Scientist: The target is a bacterial four helix bundle protein, or possibly one domain of it: MNQQELEDRLIYFAADIVNFIEMLPATTAGKHFAGQLVRSGTSPALNYGEARGAESRKDFIHKNKVVLKELRESLIALKIIKIVKLIYGDQFLLNKLLKESDELVSIFVATLKSLGGK

The starting design is a 70-residue minibinder: MPDLEKMSARELARYAYRLARERGLSPSTQRVYHDAATIIEGDEEELSDEERREGLRNVVYQIRRAIAAQ

Here is the predicted structure of the unmutated complex.
């Protein structure tokens, strides 16, 4: 998977997040996670698009760290949603997003580690 | 073991993929390192050739550690 394919993958992740938050209940918890996920789940694609325009290795690493932070926040939110069972009925999209966010986190961790990032 | 310092970025990426597959890392772990290597090898010019090679050697080192942890 090259950098363009990764950007596209982040766009599809964002689209899945936008569809997923419509399944959250209109409760205090549901509204909280909808608000968090609409930001943390869509920002990776936007920030990675900026990273591909980076002028230096240092700027590239920094922008990728921002992406990783947002992916981790999304993964944690999705894990909490699963534990407290906020989604009733079909769990397919939640489980798809858990798997995808975990894979994306792993890819960015391995990439940043290889580039001398933390 | 090959001399990673003498390998091109493309040679390092191919070696990383082959090493992860042949030493029995899980398919999901193989995909993570393959994707990290491909991102670092890049289709953009954000990294110099030496920075790409250094990053790809570090992918190999991560794979070696993962193999050792099995």
């Amino acid at each position: 998977m090259n950098q363009q394919e990764l950007e596209d993958r982040l766009i599809y992740f964002a689209a899945d997040i936008v569809n997923f938050i419509e399944m959250l209940p209109a409760t205090t918890a549901g509204k909280h996670f909808a608000g968090q996920l609409v930001r943390s789940g869509t920002s990776p694609a936007l920030n990675y698009g900026e990273a591909r325009g980076a002028e230096s290795r240092k700027d590239f690493i920094h922008k990728n760290k921002v992406v990783l932070k947002e992916l981790r926040e999304s993964l944690i939110a999705l894990k909490i949603i699963k534990i407290v069972k906020l989604i009733y009925g079909d769990q397919f999209l939640l489980n798809k997003l858990l798997k995808e966010s975990d894979e994306l986190v792993s890819i960015f961790v391995a990439t940043l580690k290889s580039l001398g990032g933390k | 073991m090959p001399d990673l310092e003498k390998m091109s970025a493309r040679e390092l990426a191919r070696y990383a993929y082959r090493l992860a597959r042949e030493r029995g890392l899980s398919p999901s772990t193989q995909r993570v390192y393959h994707d990290a290597a491909t991102i670092i090898e890049g289709d953009e010019e954000e990294l110099s050739d030496e920075e790409r090679r250094e990053g790809l050697r570090n992918v190999v080192y991560q794979i070696r550690r993962a193999i050792a942890a099995q």

How does it sit?

Colleague: Every structure and effect here comes from a prediction model, not from binding measurements. The binder's second helix lies against the target's N-terminus and its helical stretch from Ser106 to Leu115. The following loop reaches the target's Arg57 and Phe60, and the third helix meets its Ala110, Lys113 and Ser114.

Scientist: What does His34→Met do in the binder's second helix?

Colleague: His34 only grazes the target's Met1. The change is predicted to be strongly deleterious, and the start remains the working design. The mutant has no reliable placement, which so faint a contact doesn't explain.

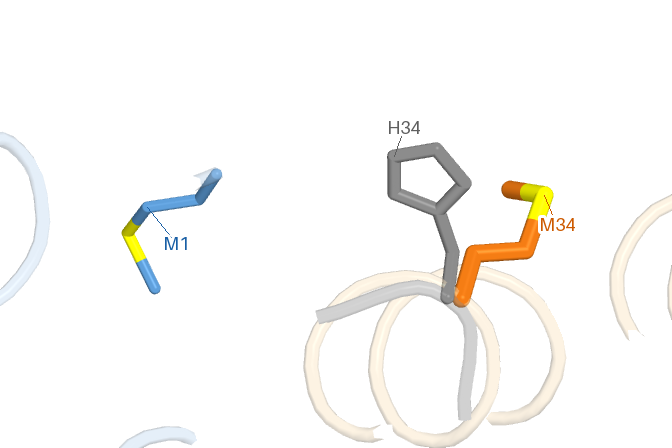
His34→Met overlaid on the earlier pose near target Met1, with the old side chain gray, the new one orange and target residues blue. Here and below, any dashes link polar atoms that lie close in one sampled model; only those that persist from model to model count as bonds in the text.

Scientist: And Ala36→Asn, on the same helix?

Colleague: Ala36 rests against the target's Ala110 and Thr111. This mutant is predicted to bind far more weakly. No dependable complex emerges, perhaps because a larger, polar side chain doesn't fit between the helices.

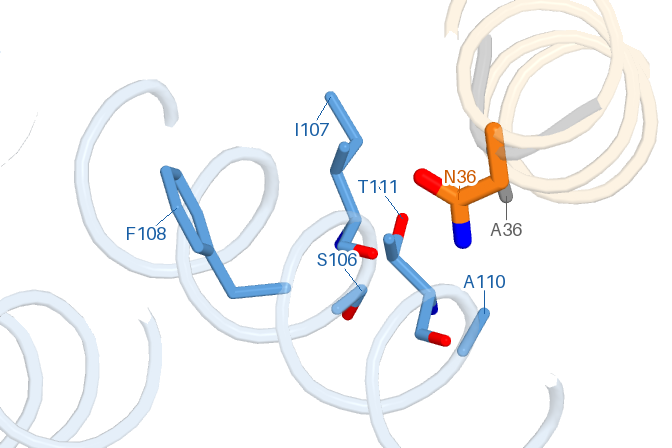
Ala36→Asn overlaid on the earlier pose, with target Ile107, Ala110 and Thr111.

Scientist: What about Glu46→Ala in the loop?

Colleague: Glu46 lies against the target's Arg52 and Phe60. Alanine is predicted to boost binding greatly, so it enters the working design. It touches the target's Ala54, Ser56 and Phe60, and forms a backbone-to-backbone hydrogen bond with Arg57. A small side chain probably lets the loop settle closer.

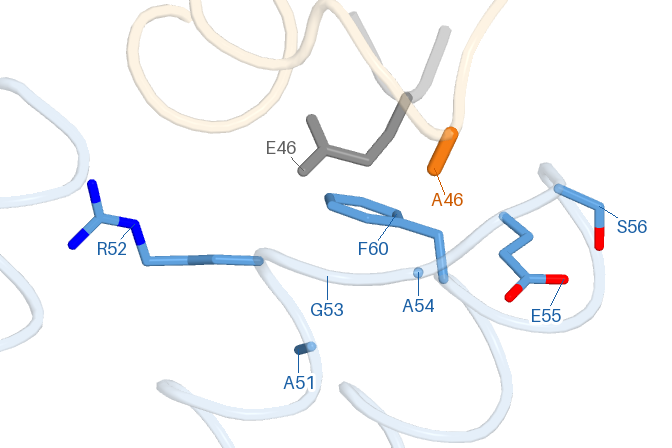
Glu46→Ala with target Arg52, Ala54, Ser56 and Phe60.

Scientist: With Ala46 in place, how does Gln62→Lys fare?

Colleague: Gln62, in the third helix, hydrogen-bonds to the target's Ser114 and Ala110 backbone, and leans on Lys113. Lysine is predicted to diminish binding sharply. It keeps the Lys113 contact but loses the hydrogen bonds, the likely cost, even though binder Ile39 now reaches target Phe60.

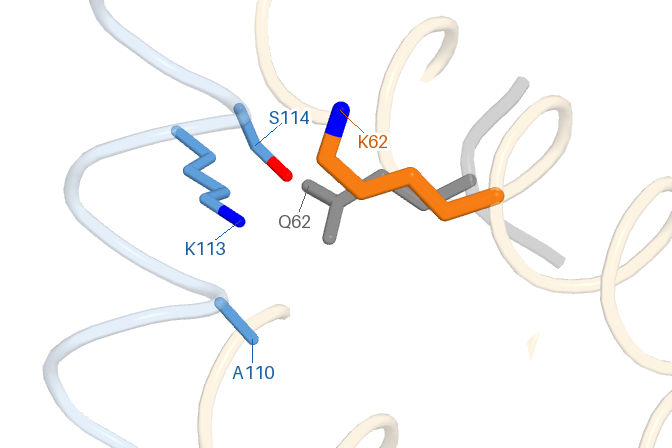
Gln62→Lys with target Ala110, Lys113 and Ser114.

Scientist: Back in the loop, what comes of Leu47→Phe?

Colleague: Leu47 touches the target's Arg57 and Leu115. The mutant is predicted to bind more weakly. The ring keeps those neighbours and adds target Phe60, while binder Glu54 gains a salt bridge to Arg57. However, binder Ile40 loses target Thr111, so the extra bulk may disturb nearby packing.

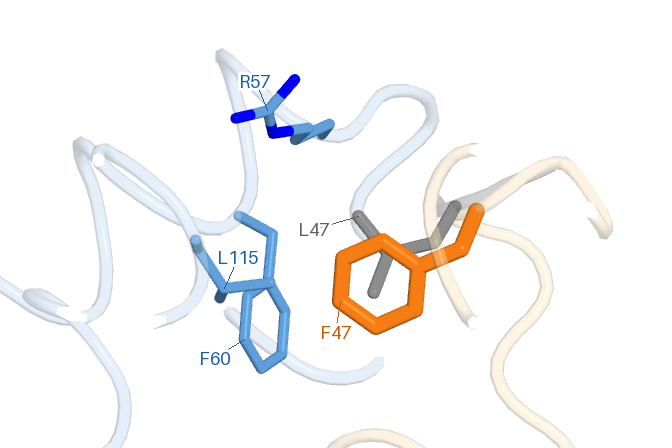
Leu47→Phe with target Arg57, Phe60 and Leu115.

Scientist: Gln62 hydrogen-bonds to the target's Ala110 and Ser114. What happens with Gln62→Tyr?

Colleague: That is predicted to be deleterious. As with lysine, the contact with target Lys113 survives and binder Ile39 gains target Phe60, but the hydrogen bonds vanish. Both mutants suggest that glutamine's amide is what suits this spot.

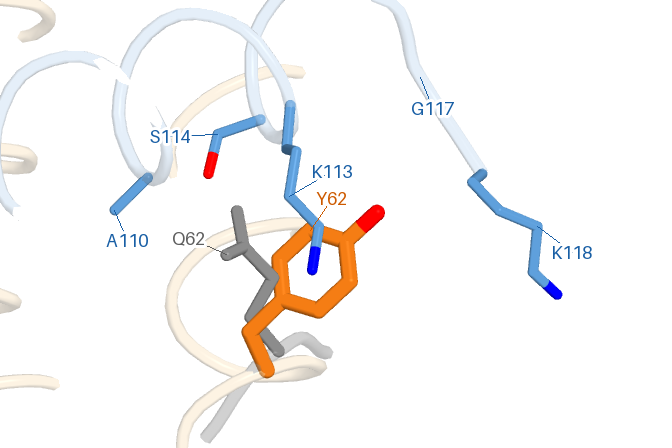
Gln62→Tyr with target Ala110, Lys113 and Ser114.

Scientist: And Ile40→Gln, in the second helix?

Colleague: Ile40 sits against the target's Thr111 and Leu115. Glutamine is predicted to diminish binding severely. The binder can't be placed with confidence, plausibly because an amide is a poor partner for that largely nonpolar patch.

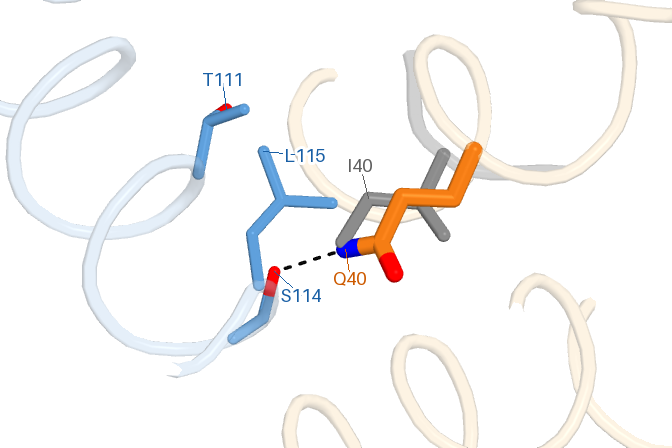
Ile40→Gln with target Thr111, Ser114 and Leu115.

Scientist: What does Asp35→Phe do, earlier in that helix?

Colleague: Asp35 forms a salt bridge with the target's Arg9 and touches Met1 and Ile107. The mutant is predicted to bind more tightly and becomes the working design. Its ring lies against target Glu5, Leu6 and Ile107, and burying nonpolar surface probably outweighs the lost salt bridge. Elsewhere, binder Ser28 and Arg31 gain contacts with target Glu103, binder Thr38 trades target Met1 for Gln3, and binder Leu47 loses target Leu115.

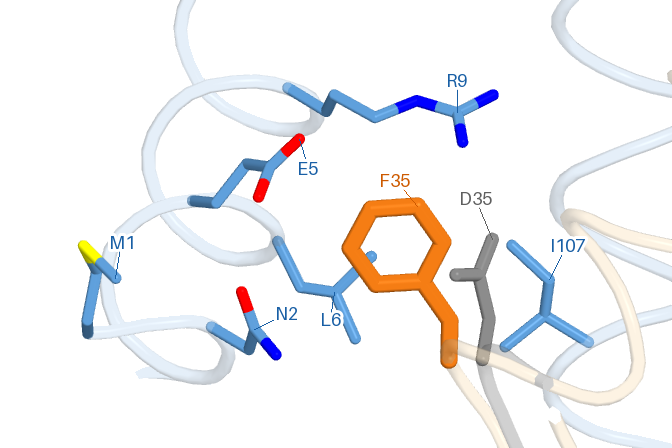
Asp35→Phe with target Met1, Glu5, Leu6, Arg9 and Ile107.

Scientist: Now carrying Phe35 and Ala46, what about Val32→Thr?

Colleague: Val32, also in the second helix, meets the target's Ser106 and Ile107. Threonine is predicted to diminish binding. Its neighbours are the same, so the contacts offer no explanation, though a hydroxyl may suit that isoleucine less than a methyl does.

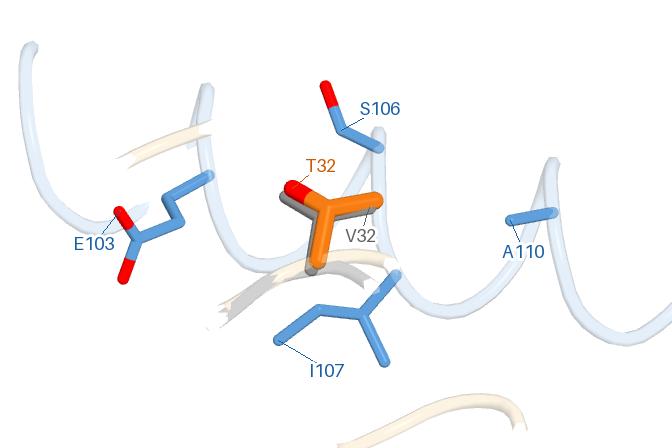
Val32→Thr with target Ser106 and Ile107.

Scientist: How does Ala46→Asn fare in the loop?

Colleague: Ala46 nestles against the target's Ala54, Ser56 and Phe60, its backbone bonded to that of Arg57. This mutant is predicted to bind much more weakly. Asparagine keeps the backbone bond, loses Ser56 and adds hydrogen bonds to the target's backbone at Ala54 and Glu55. Those may not repay the cost of burying a larger polar group, which would also fit glutamate's showing here.

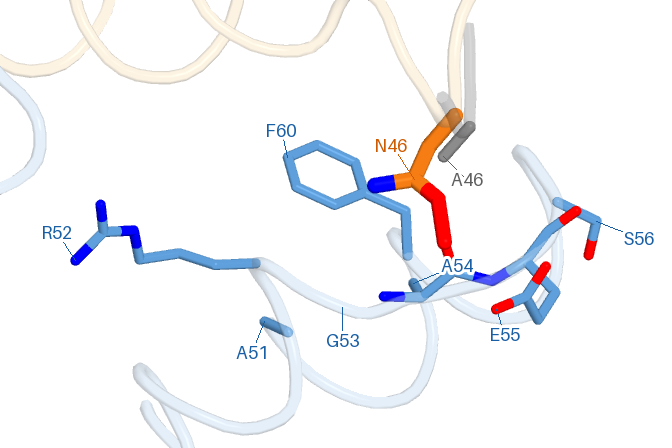
Ala46→Asn with target Ala54, Glu55, Ser56 and Phe60.

Scientist: Ile40 touches the target's Thr111 and Leu115. What does Ile40→Met give?

Colleague: It is predicted to be deleterious. Methionine keeps target Leu115 but swaps Thr111 for Ser114. Despite gains elsewhere, binder Ala36, Ile39 and Asp43 lose target Thr111, Phe108 and Phe60, respectively. Isoleucine's branched shape seems to matter along with its nonpolar character.

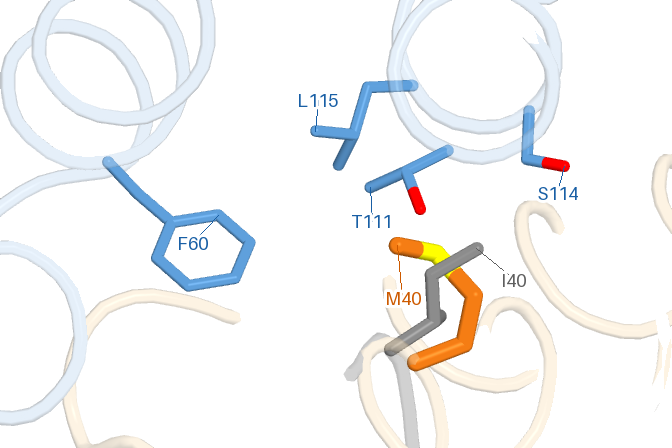
Ile40→Met with target Phe60, Thr111, Ser114 and Leu115.

Scientist: And Val59→Tyr, in the third helix?

Colleague: Val59 just brushes the target's Ser114. With tyrosine, the design is predicted to bind far more weakly. There is no trustworthy pose to inspect, but the large ring might crowd the target or the binder's own helices.

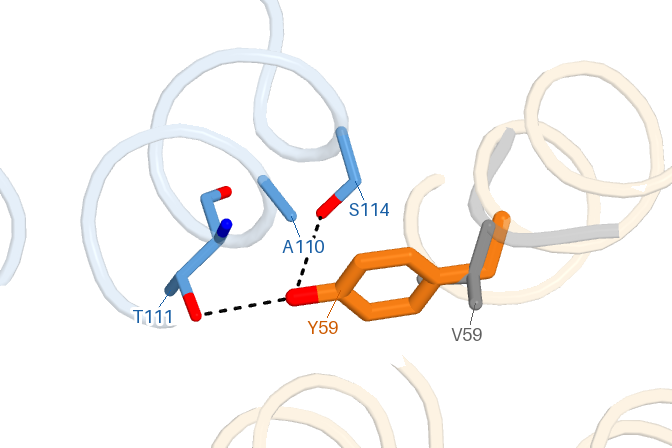
Val59→Tyr with target Ala110, Thr111 and Ser114.

Scientist: What about Arg31→Lys, in the second helix?

Colleague: Arg31 makes a salt bridge with the target's Glu103, while lying near its like-charged Arg9. The change is predicted to be highly deleterious. Lysine hardly reaches target Glu103 or Ile107, suggesting that charge alone can't replace arginine's length and broad guanidinium group.

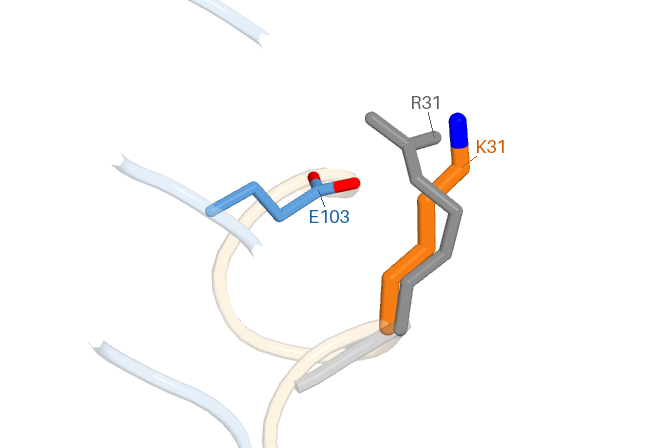
Arg31→Lys with target Glu103.

Scientist: Two residues along, what comes of Tyr33→Met?

Colleague: Tyr33 leans on the target's Ala110. Methionine is predicted to diminish binding greatly. The mutant finds no convincing position, so the ring may supply a flat packing surface or support the binder's fold.

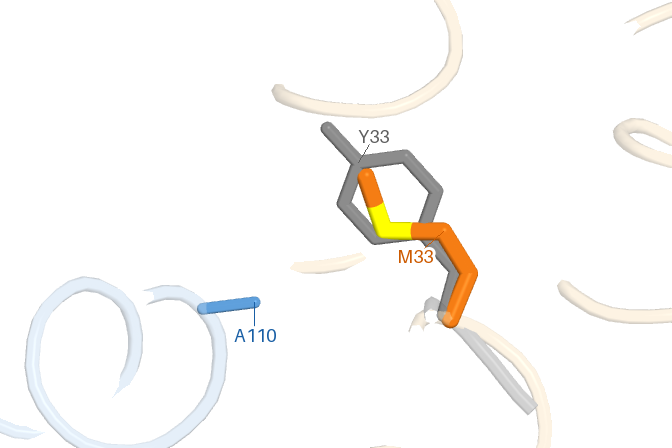
Tyr33→Met overlaid on the earlier pose, with target Ala110.

Scientist: Arg31 pairs with the target's Glu103. How does Arg31→His do?

Colleague: That mutant is predicted to bind much more weakly, and its placement is uncertain. Histidine is shorter and mostly uncharged, so it probably can't sustain the salt bridge either.

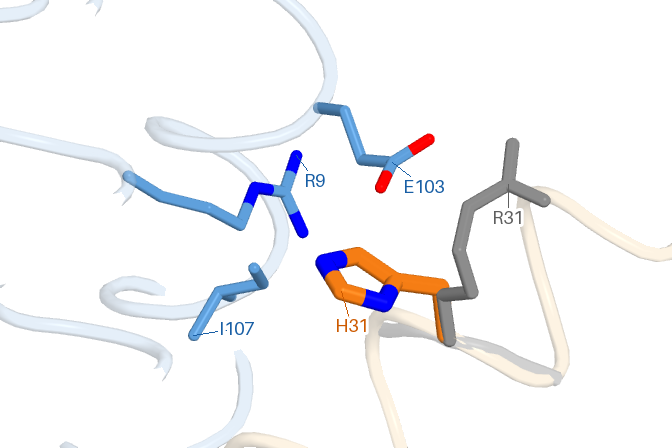
Arg31→His overlaid on the earlier pose, with target Arg9, Glu103 and Ile107.

Scientist: What does His34→Met do in the present working design?

Colleague: Here His34 has no lasting contact with the target. The change is predicted to be beneficial and is kept. Met34 lies against target Met1, as binder Tyr17 and Thr38 now do, and the backbone of binder Val59 hydrogen-bonds to target Ser114. The same change is predicted to be strongly deleterious in the starting design. Phe35 and Ala46 may position the binder so that methionine becomes useful, but no mutant separates their roles in this.

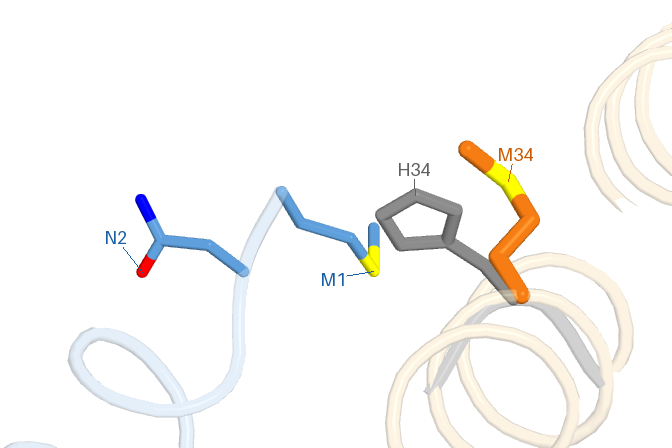
His34→Met with target Met1 and Asn2.

Scientist: Which design ranks highest overall?

Colleague: The one combining His34→Met, Asp35→Phe and Glu46→Ala. It is predicted to bind far more tightly than the start, with a confidently modelled interface. Its sequence is: MPDLEKMSARELARYAYRLARERGLSPSTQRVYMFAATIIEGDEEALSDEERREGLRNVVYQIRRAIAAQ

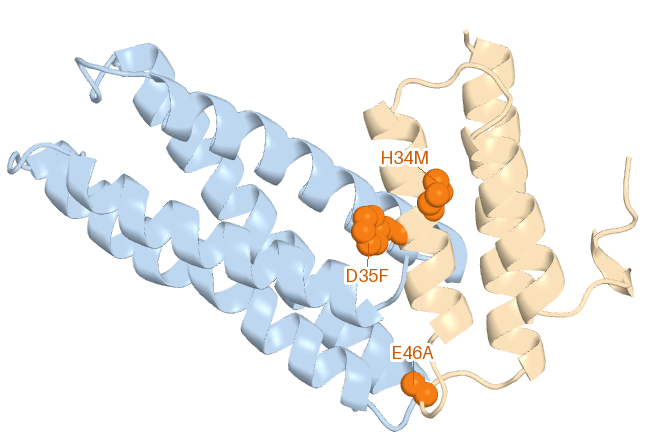
The final complex, with the target pale blue, the binder pale orange, and binder Met34, Phe35 and Ala46 as orange spheres.

Scientist: So what does this target want from a binder?

Colleague: The predictions favor a largely nonpolar face on the second helix. That means Val32 and Phe35 around target Ile107, Tyr33 and a small Ala36 at target Ala110, and a branched Ile40 against target Thr111 and Leu115. Binder Ile39, never varied, meets target Leu6, Tyr48, Phe60, Phe108 and Thr111. Met34 against target Met1 is favored in the design that already has Phe35 and Ala46.

Around that face, they favor specific polar partners: binder Arg31 for target Glu103, and binder Gln62 for the target's Ser114 and Ala110 backbone. In the binder's loop, they prefer alanine at 46, with its backbone bonded to target Arg57, and leucine at 47.

They disfavor larger polar residues at 36 and 46, polar groups at 32 and 40, methionine at 33 or 40, and aromatic bulk at 47 or 59. Lysine or histidine at 31 and lysine or tyrosine at 62 also fare badly in the predictions.